# Nanobody design against a bacterial TPR repeat-containing protein

Target sequence: MSISDLKASLAEAAPPANLSQPLTALWWVAKGNWEQAHSLAQQTPTADGAWVHAHIHRIEGDLDNAGYWYGRAGKPASSALLETEWDQIASALLGKQD

Starting nanobody, numbered sequentially along the chain: EVQLVESGGGLVQPGGSLRLSCAASGFTLSGYSMYWVRQAPGKGLEWVSEISSTGDRKKYADSVEGRFTISRDNAKNTLYLQMNSLRPEDTAVYYCAKFNLKFESERRRKDSRGQGTLVTVSS

Here is the predicted structure of the unmutated complex.
Amino acid sequence: MSISDLKASLAEAAPPANLSQPLTALWWVAKGNWEQAHSLAQQTPTADGAWVHAHIHRIEGDLDNAGYWYGRAGKPASSALLETEWDQIASALLGKQD
Amino acid sequence: EVQLVESGGGLVQPGGSLRLSCAASGFTLSGYSMYWVRQAPGKGLEWVSEISSTGDRKKYADSVEGRFTISRDNAKNTLYLQMNSLRPEDTAVYYCAKFNLKFESERRRKDSRGQGTLVTVSS
Repeated sequence: MSISDLKASLAEAAPPANLSQPLTALWWVAKGNWEQAHSLAQQTPTADGAWVHAHIHRIEGDLDNAGYWYGRAGKPASSALLETEWDQIASALLGKQD
Repeated sequence: EVQLVESGGGLVQPGGSLRLSCAASGFTLSGYSMYWVRQAPGKGLEWVSEISSTGDRKKYADSVEGRFTISRDNAKNTLYLQMNSLRPEDTAVYYCAKFNLKFESERRRKDSRGQGTLVTVSS
């Protein structure tokens, strides 16, 4: 699935079937649903889950907590626009799913 | 209440032009990236175009690049899609949607798109 397909799916009420858990979390980020996004990221004990987790805390403005999760992800803290970072994470995670 | 209302669709001949509008109420567009999706009869949703919250970054699907232009007027709380050189395969219901990187209450999350506006490209 392309990032364009993922973005089109945001017009639906539920995420596409067969997304990885960190991609599903990221999908809920773009729906503005903290509870679903944070729960899935927190349940994903990988660098990918940590990256989404960092992005969630950055959106909240909790930069100390975001920094912790960027470290767990092996990524520098991002200063990109939030939507640019979302695209970056989505593209990386979609590349792994294919 | 959060609403997106699309308008400007209609019947047009191939090669023609239309301008779609998307009026937002209950929230301000300036805080969001906005995008257009379309659904052709019997098909799934297709992402068409996206514009950043500031309007300085625009993206298009390959199928519409060079023919469609997305724009926004944040003062009027309105998103636009200028469609030129229309083709029969552009026939669809067009929806605008917000790309929501703000964590919101359940009520505000439930409407991710409007009812759409029909574009029919036919001779």

All structures and changes in binding described here are predicted, not measured.

## E104R

In the binder's CDR3, E104 makes a backbone hydrogen bond with target G32. E104R is predicted to behave as a weaker binder than the starting design. The bond disappears, as does binder R109's packing against G32. The charge reversal may shift the loop.

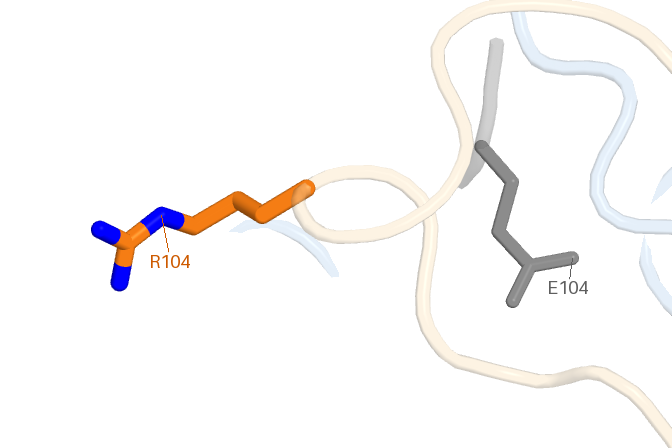
E104R, with the old binder laid onto the new pose, the old side chain gray and the new orange; target residues, blue elsewhere, are too distant to appear. Each close-up shows one of several predicted models, with close polar atoms joined by dashes; the text goes by what most predictions agree on, which may be fewer bonds.

## E104D

This mutation shortens the same G32-bonded residue but keeps its charge. Modelled binding is weaker than at the start. The same contacts are lost, so negative charge alone seems insufficient to hold the loop in place.

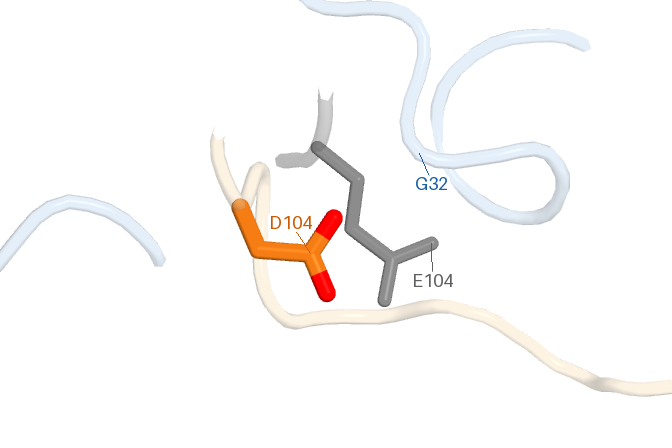
E104D beside target G32.

## L101G

Binder L101, in CDR3, lies against target V29, A30, L82, E83 and W86. L101G pushes predicted binding sharply downward. Glycine only grazes target I59 and L82, and binder N100 loses its backbone bond to target G32. Removing the side chain probably empties a hydrophobic patch and loosens the loop.

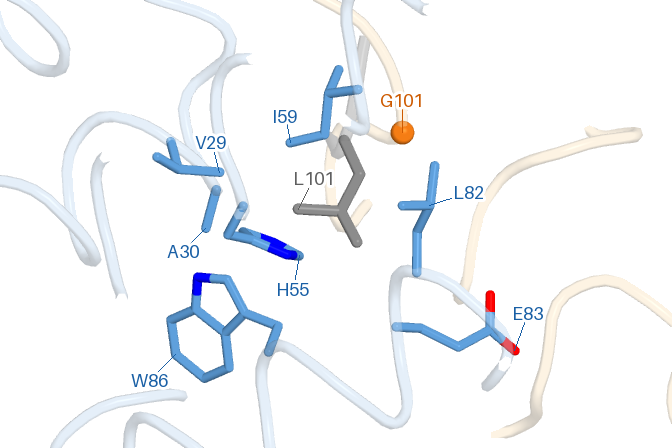
L101G among target V29, A30, L82 and W86.

## N100W

Binder N100 hydrogen-bonds to the backbone of target A30, K31 and G32, at a helix end. The N100W variant is expected to lose much of its affinity. It has no reliable bound arrangement to inspect; tryptophan may be too large here.

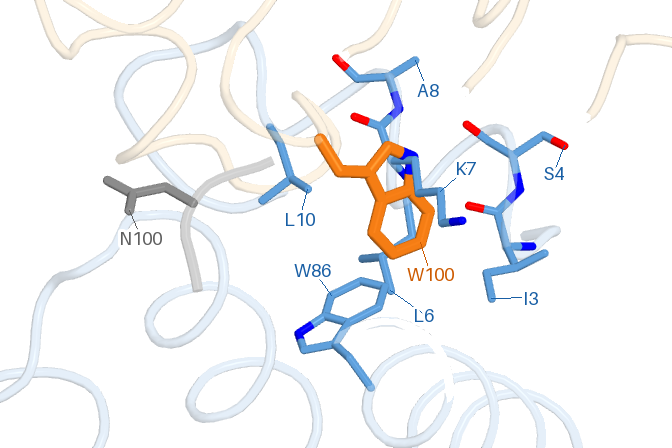
N100W laid onto the earlier pose, near target K7, L10 and W86.

## S33R+L101M

Binder S33, in CDR1, hydrogen-bonds to target E83, beside the hydrophobic patch that binder L101 covers. The variant is modelled as a severely compromised binder. Its placement is uncertain, and either longer side chain could be responsible.

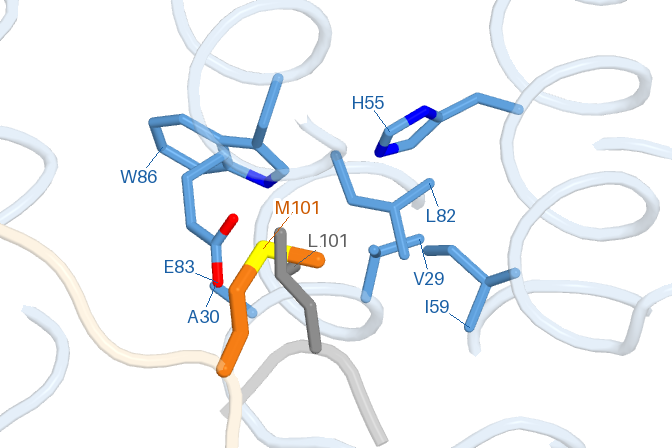
L101M with target V29, L82, E83 and W86.

## N100R+K110L

Binder N100 rests on target K31 and G32, while binder K110 has no lasting contact. This pair's predicted binding is far weaker than the starting design's. No dependable complex emerges to show which mutation does the damage.

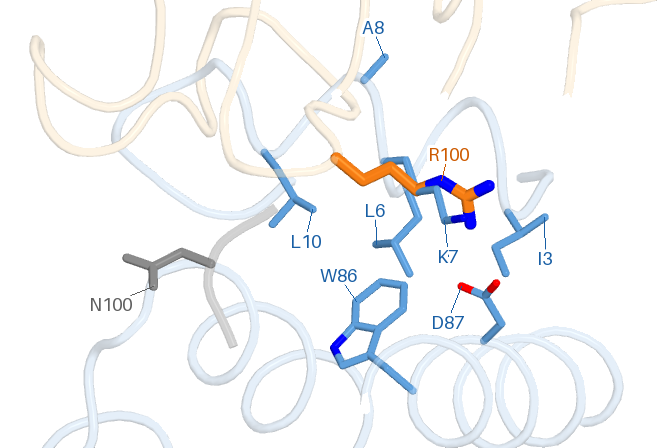
N100R laid onto the earlier pose, near target K7, W86 and D87.

## F99Y+R109N

In CDR3, F99 nestles against target L10, A30, E83 and W86, and R109 leans on target G32 and N33. Together the mutations drive computed binding steeply down. The binder finds no convincing position. Burying a hydroxyl could be costly, but so could losing the arginine.

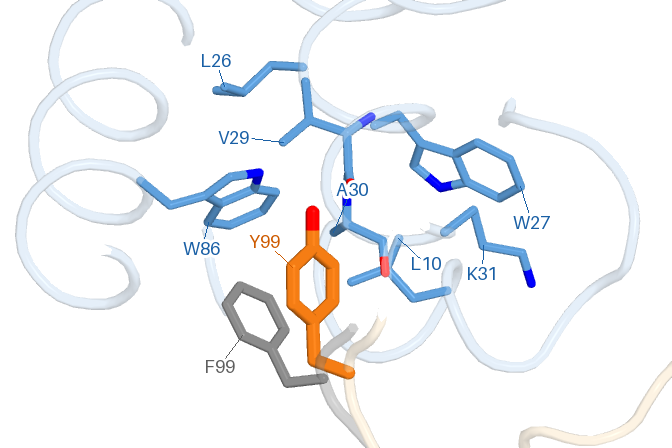
F99Y laid onto the earlier pose, near target L10, A30 and W86.

## N100F

Phenylalanine replaces the asparagine that bonds to the target backbone from A30 to G32. The variant is expected to gain affinity and becomes the current lead.

F100 keeps only the backbone bond to target A30 but packs across A30, K31 and G32, and binder R113 now meets target A11. Covering the helix end with a flat ring apparently outweighs the lost hydrogen bonds and some lost packing by binder F99 and L101.

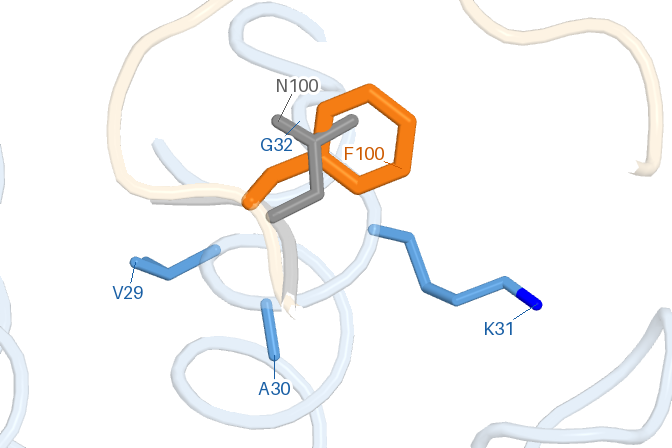
N100F against target A30, K31 and G32.

## L101N+F103V

In the current lead, L101 touches target E83, while F103 spans target V29, G32, N33, W34, I56, I59 and E60. The variant is predicted to be a much poorer binder. N101 contacts target L82 and hydrogen-bonds to E83, but V103 reaches only target W34 and E60. The added polar contact seems unable to repay the lost packing.

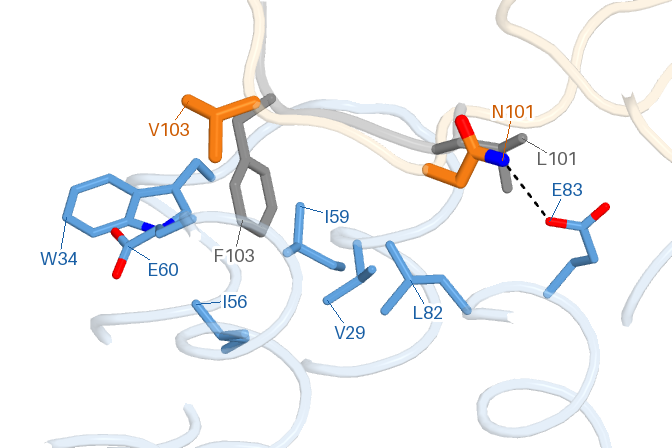
L101N+F103V with target W34, E60, L82 and E83.

## F99I

Binder F99 now sits against target L10, A30 and W86. With F99I, modelled binding falls far below the current lead's. No trustworthy pose results, which suggests that this site needs phenylalanine's shape as well as its hydrophobicity.

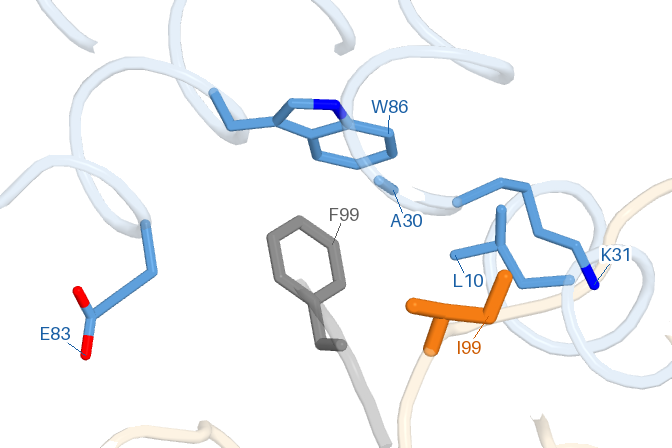
F99I laid onto the earlier pose, near target L10, A30 and W86.

## E104F

Binder E104 still shares a backbone bond with target G32. E104F sends predicted binding sharply lower. The complex is too uncertain to interpret, though a large hydrophobic group may rearrange the loop.

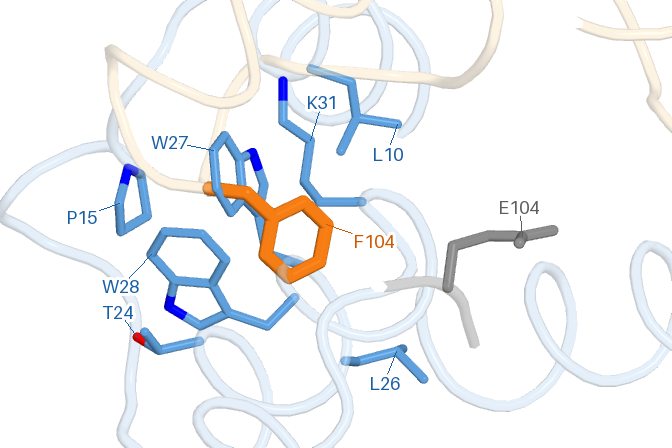
E104F laid onto the earlier pose, near target W27, W28 and K31.

## S52R+R109Y

Binder S52, in CDR2, brushes target E83, and binder R109 lies along target G32 and N33. The variant is expected to suffer a large loss of affinity. Without a well-defined pose, contacts cannot explain the loss or assign it to either mutation.

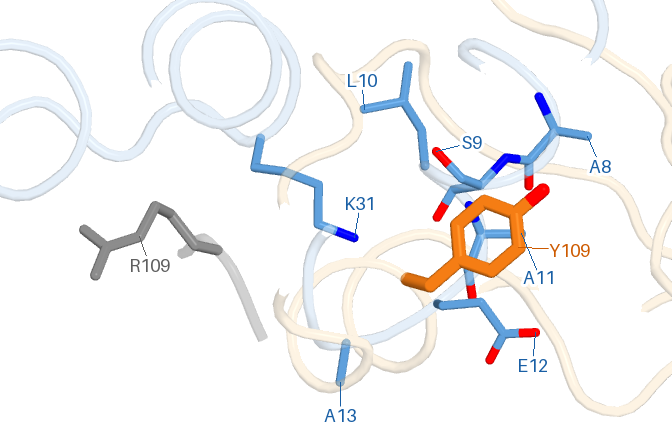
R109Y laid onto the earlier pose, near target A11, E12 and K31.

## S53P+R109G

Binder S53 also skims target E83, and here changes along with R109, the neighbour of target G32 and N33. The variant is computed to be a badly weakened binder. P53 remains a marginal contact, G109 has no steady partner, and binder E104 loses its bond to target G32. The arginine may brace this stretch of CDR3, although proline's effect is not separated.

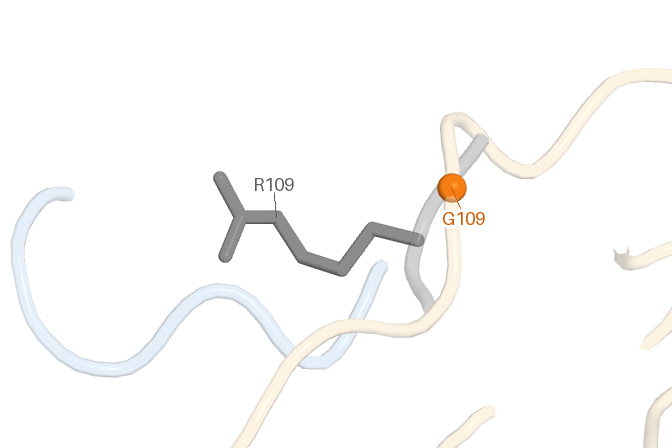
R109G, with the old binder laid onto the new pose and no target residue near enough to draw.

## F103I

Binder F103 bridges target V29 and G32–W34 to the helix carrying I56, I59 and E60. Predicted binding of F103I is far weaker than the current lead's. Isoleucine retains only target W34 and E60. A new salt bridge from binder R109 to target E35 apparently cannot replace the ring's broad coverage.

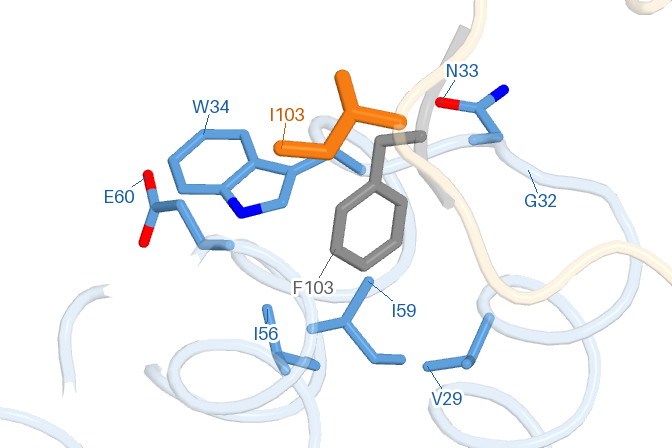
F103I among target V29, W34, I59 and E60.

## F99M+K102S

Binder F99 occupies the site at target L10, A30 and W86, while K102 lightly contacts target G32 and I59. The pair pushes modelled binding far downward. No reliable pose is found. Loss of the ring is a plausible cause given F99I, but K102S may contribute.

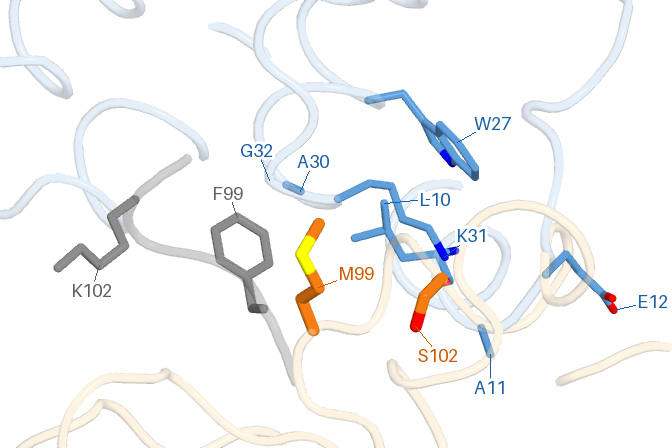
F99M+K102S laid onto the earlier pose, near target L10, A30 and G32.

## K98V+F100Y

Binder K98, at the base of CDR3, has no stable target contact, and F100 covers target A30 to G32. The variant is expected to gain affinity, and both mutations carry forward in the current lead.

Y100 keeps phenylalanine's contacts, and V98 just reaches target A30. Binder L101 regains target W86, and binder D111 adds hydrogen bonds through its backbone to target A13 and K31. The loop may be better seated, though neither mutation can be credited alone.

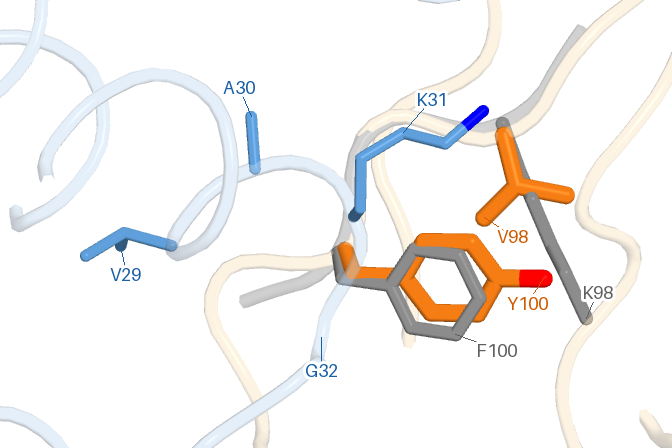
K98V+F100Y beside target A30, K31 and G32.

## Y100L+F103M

Two binder rings are replaced: Y100 over target A30 to G32, and F103 between target W34 and I59. The variant is predicted to behave as a greatly impaired binder. L100 moves to target V29, A30, L82 and W86, while M103 makes only a backbone bond to target G32, which binder E104 loses. The loop appears to slip out of register.

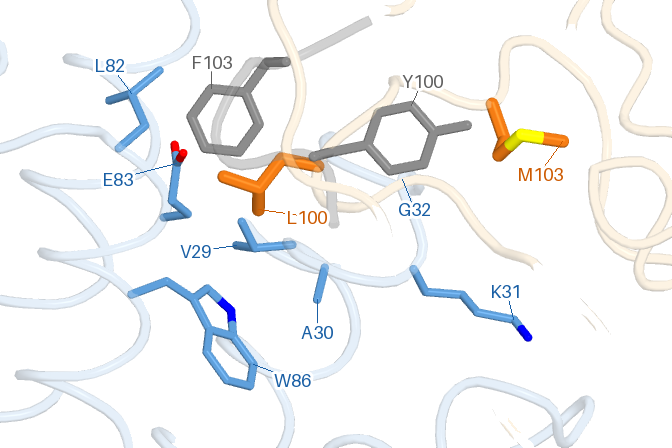
Y100L+F103M, with the old binder laid onto the new pose, near target A30, G32 and W86.

## F103H

Histidine puts a smaller, polar ring where binder F103 meets target V29, W34, I56 and I59. It pulls computed binding strongly downward. H103 makes only glancing contact with target I59, G61 and L82, probably because it neither fills the site nor finds a compensating partner.

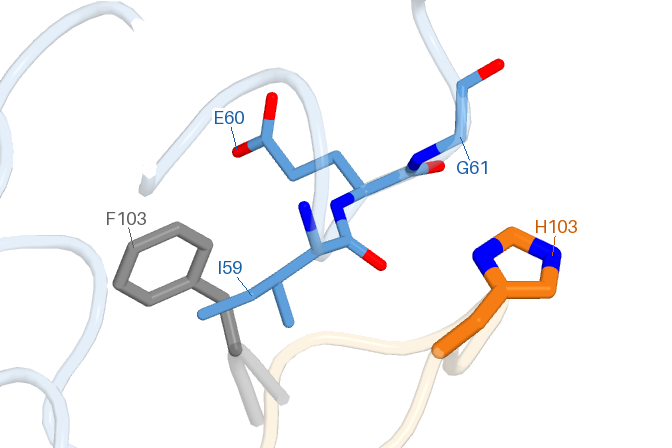
F103H, with the old binder laid onto the new pose, near target I59, E60 and G61.

## E50D+F103R

Binder E50, in CDR2, forms a salt bridge with target K7, and F103 fills the site around target W34. The variant is expected to roughly match the affinity of the current lead, which stays unchanged.

D50 preserves the salt bridge. R103 packs against target W34 and E60 and pairs with target E35, while binder R57 gains a salt bridge to target D87. These charge pairs may offset the lost ring, but F103R is not tested alone.

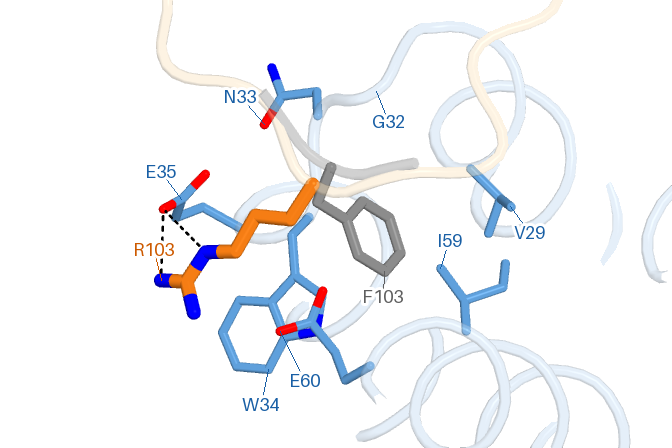
F103R with target W34, E35 and E60.

## The design carrying K98V+N100Y

The best design overall is: EVQLVESGGGLVQPGGSLRLSCAASGFTLSGYSMYWVRQAPGKGLEWVSEISSTGDRKKYADSVEGRFTISRDNAKNTLYLQMNSLRPEDTAVYYCAVFYLKFESERRRKDSRGQGTLVTVSS

It arises from N100F followed by K98V+F100Y and is predicted to bind far better than the start, with a confidently modelled interface.

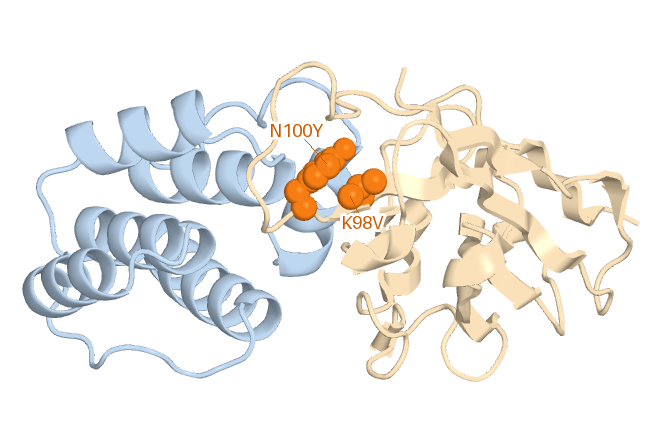
The final complex, target pale blue and binder pale orange, with the K98V+N100Y side chains as orange spheres.

## What this target wants

The predictions favor a CDR3 with phenylalanine at 99 against target L10, A30 and W86, tyrosine or phenylalanine at 100 over target A30 to G32, and leucine at 101 by target L82 and W86. Valine at 98 works alongside Y100. Position 103 prefers phenylalanine across target W34, I56 and I59, with arginine keeping pace in the one variant that also carries E50D.

Binder E104 and R109 are worth keeping along the target's G32–N33 loop. Around this core, binder S33 bonds to target E83, binder E50 and K59 pair with target K7 and D87, and framework L45 and W47 cover target A8.

The predictions disfavor tryptophan at 100, isoleucine at 99 or 103, glycine at 101, histidine at 103, and every replacement tried at 104, even aspartate.